# Designing a minibinder against an archaeal aspartyl protease

The target is an aspartyl protease from the TACK group of archaea, possibly one domain of a larger protein.

Target sequence: MGIVYIEGLVKWGEKEEKVRFLVDSGATYTVLQRNVWERLGLTPKRTVELVLADGSTISRQLSETMIELPPYGQHYSPVILGK

Starting binder, 94 residues: MSELEKLMKIEKVMAREFLKLTKGRDIDFSIAIGEDEYEDKRGYLFIVAFKKKGKKELNAALFFTPKEIDEYAENEEKLVELLDKFYKNVEKRL

Here is the predicted structure of the unmutated complex.
Amino acid sequence: MGIVYIEGLVKWGEKEEKVRFLVDSGATYTVLQRNVWERLGLTPKRTVELVLADGSTISRQLSETMIELPPYGQHYSPVILGK
Amino acid sequence: MSELEKLMKIEKVMAREFLKLTKGRDIDFSIAIGEDEYEDKRGYLFIVAFKKKGKKELNAALFFTPKEIDEYAENEEKLVELLDKFYKNVEKRL
Repeated sequence: MGIVYIEGLVKWGEKEEKVRFLVDSGATYTVLQRNVWERLGLTPKRTVELVLADGSTISRQLSETMIELPPYGQHYSPVILGK
Repeated sequence: MSELEKLMKIEKVMAREFLKLTKGRDIDFSIAIGEDEYEDKRGYLFIVAFKKKGKKELNAALFFTPKEIDEYAENEEKLVELLDKFYKNVEKRL
């Protein structure tokens, strides 16, 4: 298990953005920076709660989008909409 | 060291430490990193999803400012101490 640096595409509707990911290939989520998901027109679909180091929780918005990574092909993935 | 290299180094320590902490406990994890904002500061959100067999996945996170990225990339002992405390709090919920 490990994180890899990968250039890939995030696709939504007729739009796409080339992004550099730091992702575990088995990760549940991918985090997109704000300007990327805004340019794609992604909208929040639900929220996820994240437990922080002090045991408190915060919430982040979650959506789904097509992610294309060259070694793995493309698939719809849940994405955290970074602030 | 570039910011990307610092992030990768920190992730490497995180992965190593969580593997050590979950050894023999049938707990899997994954790490995702991205730019984010927390408490009016820009930085990096490290999302760690923990999954125990037969249980609901627990999503946990650490947020680091660029200054903290610099510090933890250079001070592995301090990072490990943080990760151990972080895991202890998360473990209670697994």

The site combines hydrophobic target strand residues, including Tyr5, Leu22 and Leu50 to Leu52, with a loop from Asp24 to Tyr29 and a basic region around Arg60 and Lys83. All structures and binding outcomes here are computed predictions, not assay measurements.

Every substitution is in the binder. Each variant is built on the current lead, initially the starting design, and compared with it.

## 1. Positions 4 and 86

Leucine 4, packed against target Tyr5 and Leu22, changes to glutamate. Phenylalanine 86, against target Leu52 and Ala53, changes to histidine. The predicted effect on binding is favorable, and this variant becomes the current lead.

Glu4 forms a salt bridge with target Arg20, while His86 keeps its packing and hydrogen-bonds to the target's Val51 backbone. Either new polar contact could explain the gain.

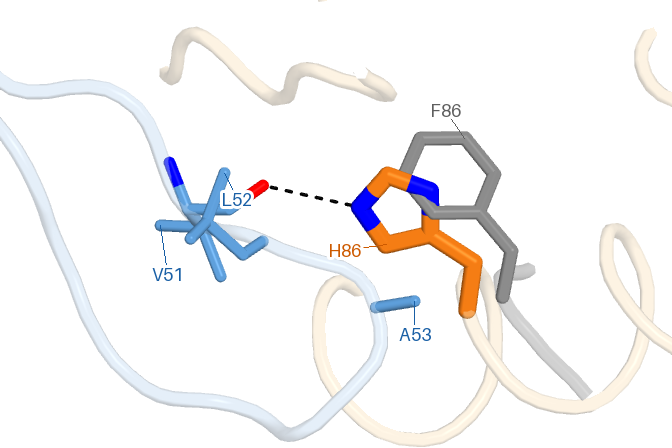
Phenylalanine 86 to histidine beside target Val51, Leu52 and Ala53, with the old side chain gray, the new one orange and target residues blue. Only one of the repeated predictions is pictured each time, with dashes for its possible hydrogen bonds; the text counts only contacts that most of the models share.

## 2. Positions 8 and 35

The substitutions are methionine 8 to isoleucine and glutamate 35 to proline. Met8 touches target Ile3 and Tyr5; Glu35 touches target Gln33. The variant is expected to keep the current lead's affinity, so it is not adopted.

Both replacements retain these contacts, and Ile8 adds target Leu22. Similar packing probably explains the similar result.

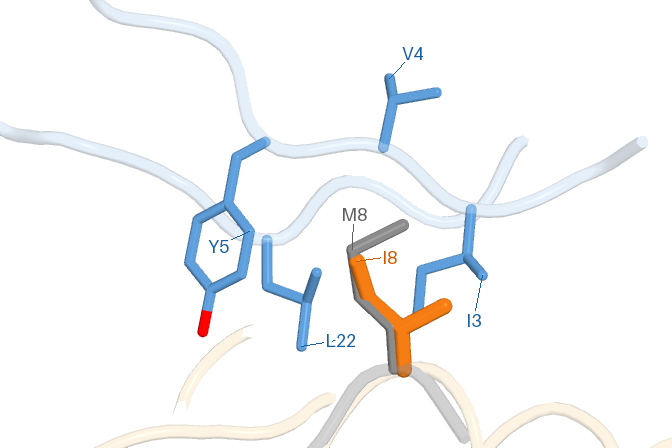
Methionine 8 to isoleucine near target Ile3, Tyr5 and Leu22.

## 3. Positions 57 and 93

Glutamate 57, hydrogen-bonded to target Thr28 and Tyr29, changes to phenylalanine. Arginine 93, contacting target Val51 and the Gly55 backbone, changes to isoleucine. The pair is predicted to preserve affinity, and the lead stands.

Neither replacement touches the target steadily, suggesting that the original contacts contribute little.

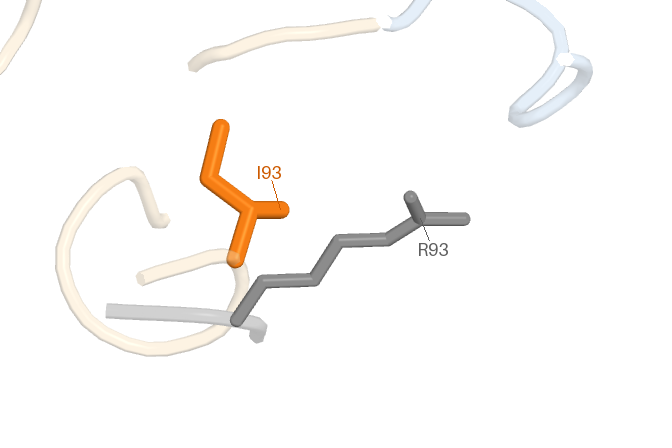
Arginine 93 to isoleucine, with the old binder overlaid on the new pose and no target residue close enough to draw.

## 4. Positions 7 and 30

Leucine 7, which grazes target Tyr5, changes to glutamate. Serine 30, which touches target Ala27 and hydrogen-bonds to Thr28, changes to tyrosine. The variant loses a great deal of predicted affinity and is discarded.

Tyr30 packs on target Ala27 and Tyr29, but the hydrogen bonds to Thr28 from binder positions 30, 51 and 57 disappear. The ring may crowd this loop, or Glu7 may put charge in a greasy spot.

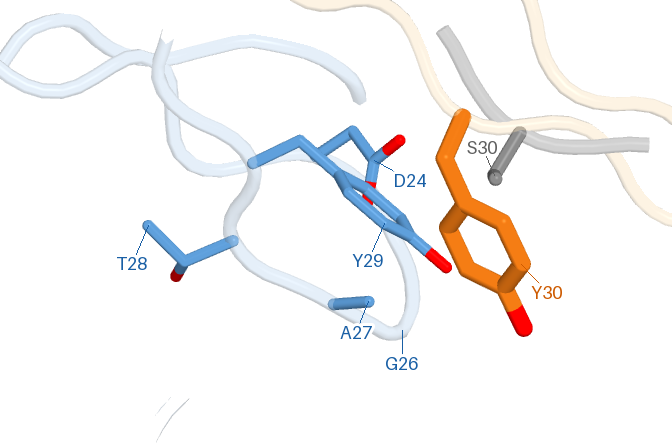
Serine 30 to tyrosine beside target Ala27, Thr28 and Tyr29.

## 5. Positions 30 and 35

Here serine 30, bonded to target Thr28, changes to asparagine, and glutamate 35, against target Gln33, to proline. The computed effect on binding is negligible, so the lead stays.

Asn30 keeps the Thr28 bonds and adds one to the target's Gly26 backbone; Pro35 still meets Gln33. A compact polar residue seems to suit this loop.

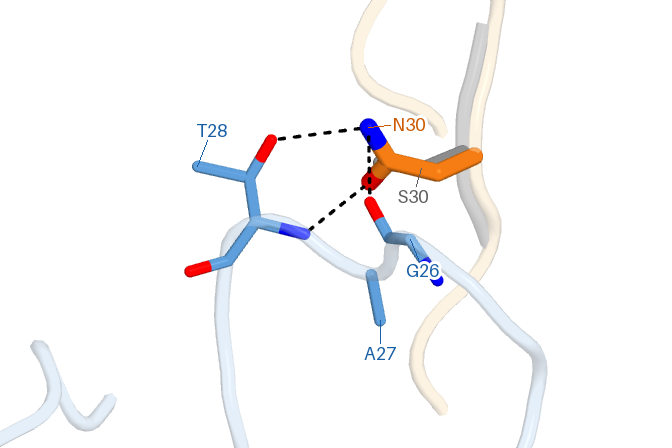
Serine 30 to asparagine beside target Gly26, Ala27 and Thr28.

## 6. Positions 47 and 86

Isoleucine 47, against target Leu50 and Ile80, changes to valine. Histidine 86, bonded to the target's Val51 backbone, reverts to phenylalanine. Affinity is expected to hold, and the lead is unchanged.

Val47 retains both partners, while Phe86 loses the hydrogen bond. This hints that Glu4 mattered more in variant 1, although neither substitution is isolated.

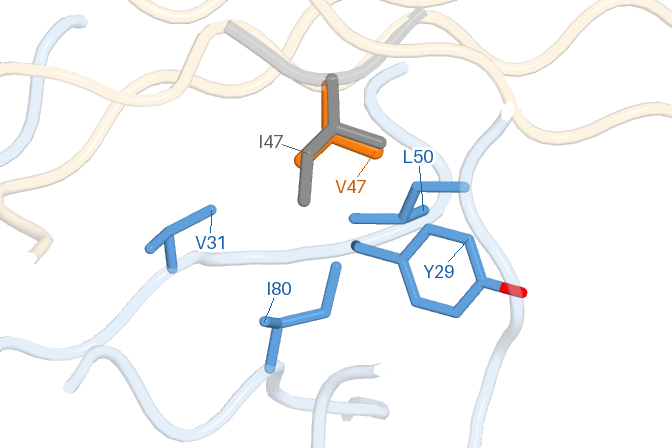
Isoleucine 47 to valine near target Leu50 and Ile80.

## 7. Positions 11 and 73

Glutamate 11, touching target Ile3 and close to the like-charged Asp24, changes to tyrosine. Alanine 73, without steady target contact, changes to serine. These substitutions are predicted to preserve affinity and are not kept.

Tyr11 hydrogen-bonds to target Asp24 and adds packing on Leu22; Ser73 gains no contact. The charge repulsion apparently costs little.

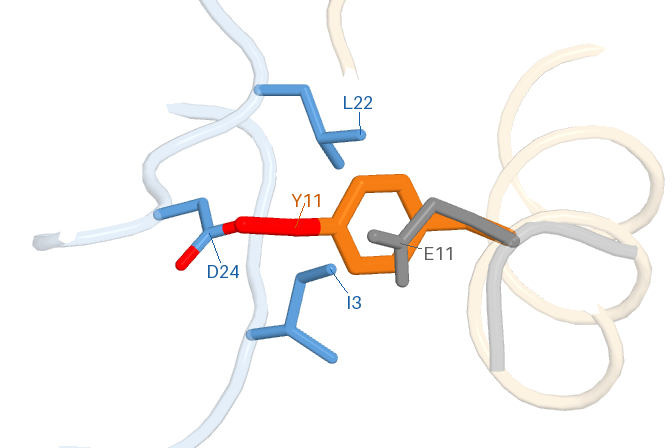
Glutamate 11 to tyrosine near target Ile3, Leu22 and Asp24.

## 8. Positions 60 and 61

Alanine 60, lightly touching target Val51, changes to asparagine. Alanine 61, packed on target Leu50 and paired backbone to backbone with Val51, changes to lysine. Predicted affinity falls sharply, and the variant is dropped.

The pairing survives and Lys61 reaches target Ile58, but binder Ser30 and Glu37 lose hydrogen bonds. Larger polar side chains at this hydrophobic strand may shift the binder.

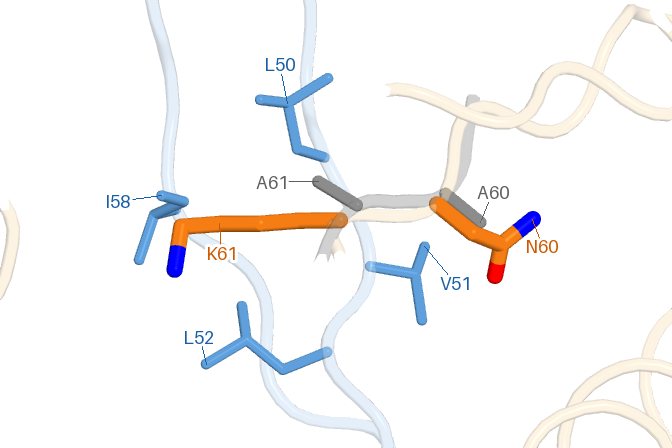
Alanine 60 to asparagine and alanine 61 to lysine near target Leu50, Val51 and Ile58.

## 9. Positions 8 and 86

Methionine 8, against target Ile3 and Tyr5, changes to isoleucine. Histidine 86, contacting target Val51 to Ala53, changes to asparagine. The modelled effect on binding is neutral, and the lead remains.

Ile8 packs on target Tyr5 and Leu22, and Asn86 hydrogen-bonds to the target backbone at Val51 and Leu52. Position 86 appears permissive.

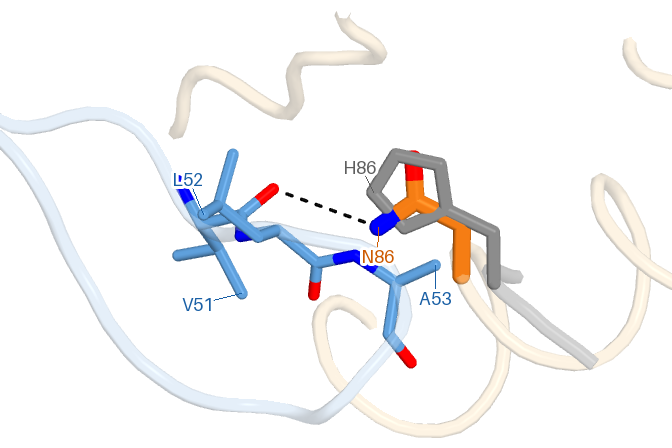
Histidine 86 to asparagine beside target Val51, Leu52 and Ala53.

## 10. Positions 33 and 42

Isoleucine 33, against target Leu22, changes to alanine. Arginine 42, bonded to the target's Lys83 backbone, changes to lysine. The variant is expected to match the current lead's affinity and does not replace it.

Ala33 only brushes the target and Lys42 has no steady contact, so both original side chains seem dispensable.

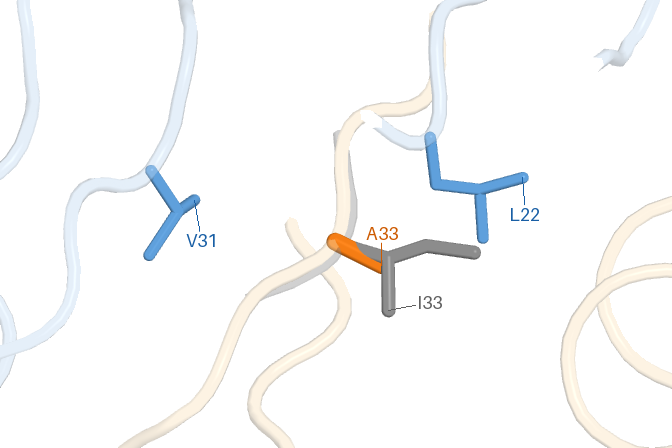
Isoleucine 33 to alanine near target Leu22 and Val31.

## 11. Positions 11 and 93

Glutamate 11, near target Ile3 and Asp24, changes to arginine. Arginine 93, contacting target Val51 and Gly55, changes to glutamine. The pair is predicted to reduce affinity and is set aside.

Arg11 gains a salt bridge with target Asp24, while Gln93 loses the Gly55 bond and binder Glu37 loses its backbone bond with target Lys83. Since variant 3 tolerates losing Arg93, Arg11 is the likelier cause, but this remains unproven.

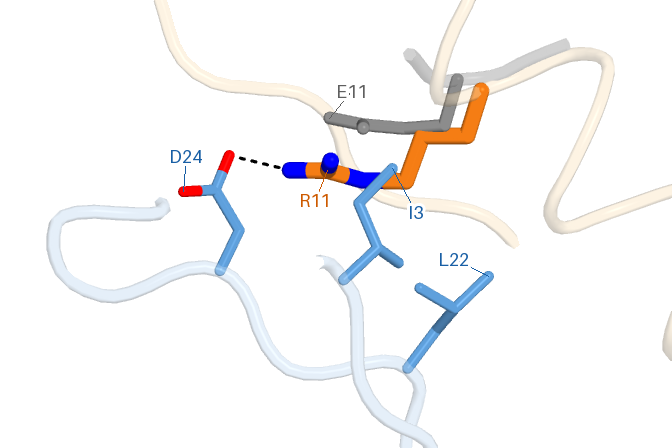
Glutamate 11 to arginine near target Ile3, Leu22 and Asp24.

## 12. Positions 33 and 49

Isoleucine 33, against target Leu22, changes to valine. Alanine 49, just reaching target Thr28, changes to threonine. The variant gains predicted affinity and becomes the current lead.

Val33 keeps its contact, Thr49 packs on target Thr28, and binder Met8 and Glu11 now meet target Leu22. Trimming one side chain while enlarging another may improve the fit; their contributions cannot be separated.

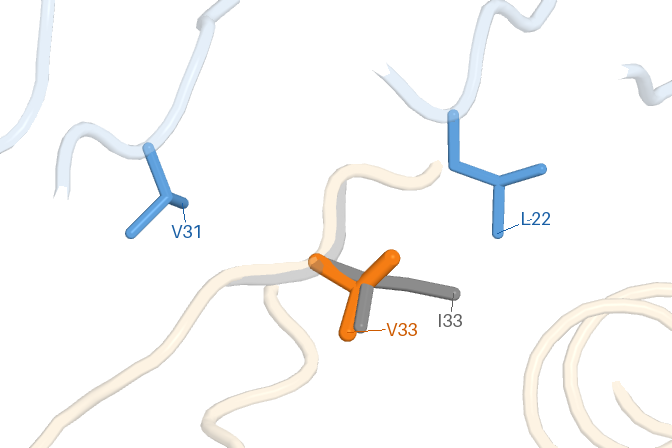
Isoleucine 33 to valine near target Leu22 and Val31.

## 13. Positions 42 and 61

Arginine 42, bonded to the target's Lys83 backbone, changes to serine. Alanine 61, against target Leu50 and Val51, changes to glutamate. The predicted effect on binding is unfavorable, so the lead stands.

Ser42 loses its contact. Glu61 forms a salt bridge with target Arg60 but also lies against Leu50 and Leu52. As with lysine, burying a long charged side chain here may be costly.

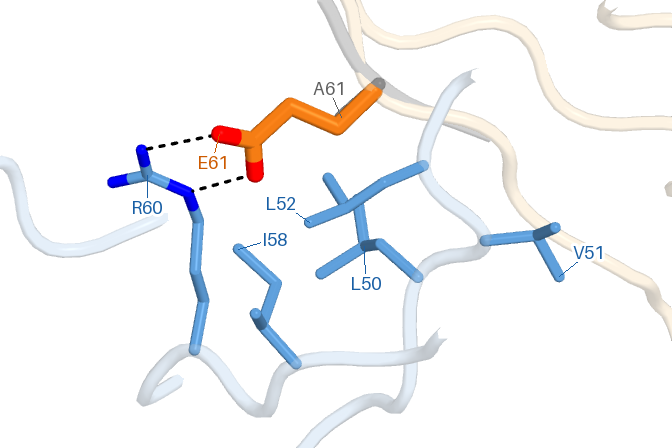
Alanine 61 to glutamate near target Leu50, Leu52 and Arg60.

## 14. Positions 7 and 58

Leucine 7, grazing target Tyr5 and Leu22, changes to serine. Leucine 58, grazing target Val51, changes to arginine. The variant is expected to lose much affinity and is discarded.

Neither replacement contacts the target steadily, and neighboring residues in the binder's first helix lose packing. The leucines' slight contacts hardly explain this, so they may support the binder's own fold.

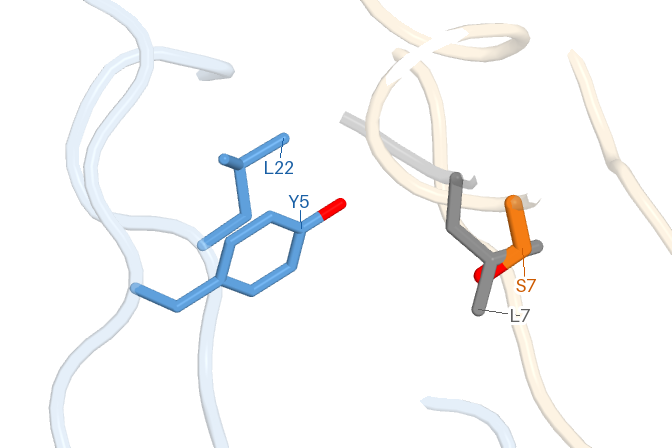
Leucine 7 to serine near target Tyr5 and Leu22.

## 15. Positions 8 and 59

Methionine 8, against target Val4, Tyr5 and Leu22, changes to isoleucine. Asparagine 59, touching target Val48 and Leu50 and backbone-paired with Val51, changes to aspartate. The pair is predicted to preserve affinity, leaving the lead in place.

Ile8 packs comparably. Asp59 hydrogen-bonds to target Tyr29 and keeps the backbone pairing, which probably matters more than its side chain.

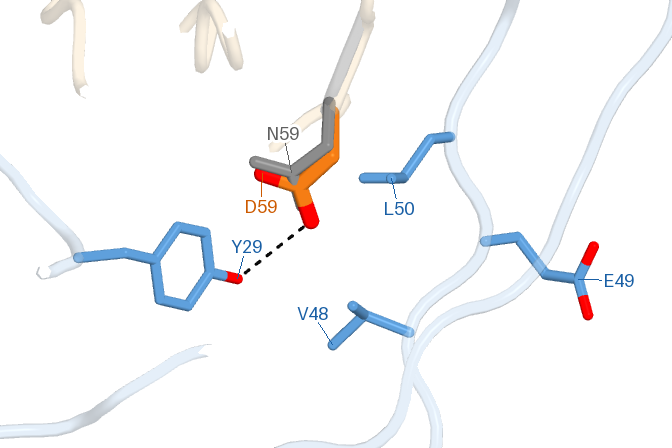
Asparagine 59 to aspartate near target Tyr29, Val48 and Leu50.

## 16. Positions 37 and 42

Glutamate 37, whose backbone bonds to target Arg60 and Lys83, changes to phenylalanine. Arginine 42, also bonded to target Lys83, changes to glutamine. The variant keeps its predicted affinity and is not adopted.

Gln42 loses its contact, but Phe37 retains everything, likely because backbone bonds depend little on the side chain.

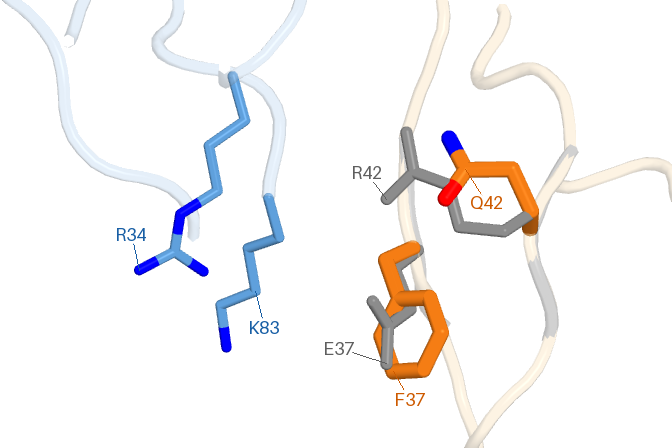
Glutamate 37 to phenylalanine and arginine 42 to glutamine near target Arg34 and Lys83.

## 17. Positions 35 and 36

Glutamate 35, against target Gln33, changes to serine. Aspartate 36, salt-bridged to target Arg60 and bonded to the Lys83 backbone, changes to asparagine. The computed effect on binding is strongly unfavorable, and the variant is dropped.

Ser35 keeps its contact, whereas Asn36 loses both interactions and merely packs on target Gly82. Because position 35 tolerates proline, losing Asp36's charge is the probable cause.

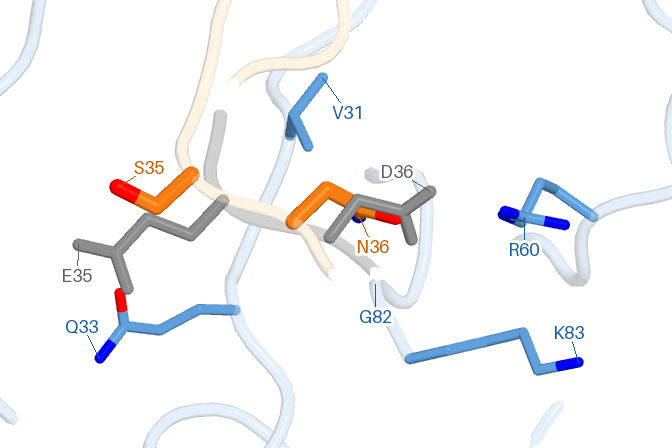
Glutamate 35 to serine and aspartate 36 to asparagine near target Gln33, Arg60, Gly82 and Lys83.

## What the predictions favor

The best design is variant 12, carrying Glu4, Val33, Thr49 and His86. It is predicted to bind far better than the start, with a confidently modelled interface.

Final sequence: MSEEEKLMKIEKVMAREFLKLTKGRDIDFSIAVGEDEYEDKRGYLFIVTFKKKGKKELNAALFFTPKEIDEYAENEEKLVELLDKHYKNVEKRL

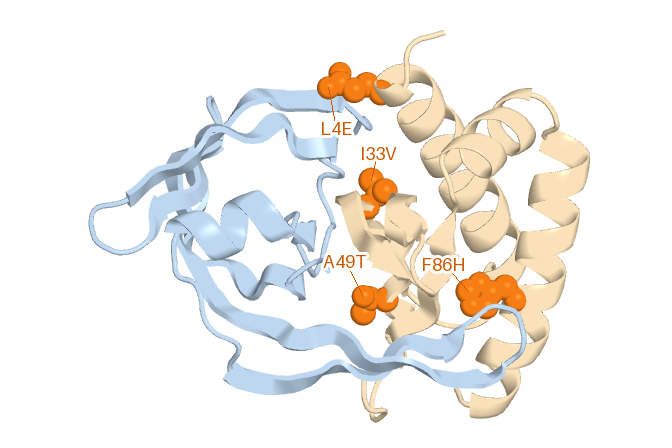
The final complex, with the target pale blue, the binder pale orange and side chains that differ from the start as orange spheres.

Because substitutions come in pairs, single-position lessons are inferences. The predictions favor binder carboxylates facing target arginines: Asp36 at Arg60 and Glu4 at Arg20. They favor backbone pairing from binder positions 59 and 61 to target Val51, with a small alanine at 61. Hydrophobic side chains at binder positions 8, 33 and 47 suit target Tyr5, Leu22, Leu50 and Ile80, while compact polar residues at 30 and 49 suit the target's Thr28 loop.

Binder positions 35, 37 and 86 appear flexible. The changes to avoid are neutralizing Asp36, making Leu7 or Leu58 polar, and adding bulk at 30, 60 or 61. A new salt bridge is not sufficient: variants with Arg11 or Glu61 form one and still lose predicted affinity.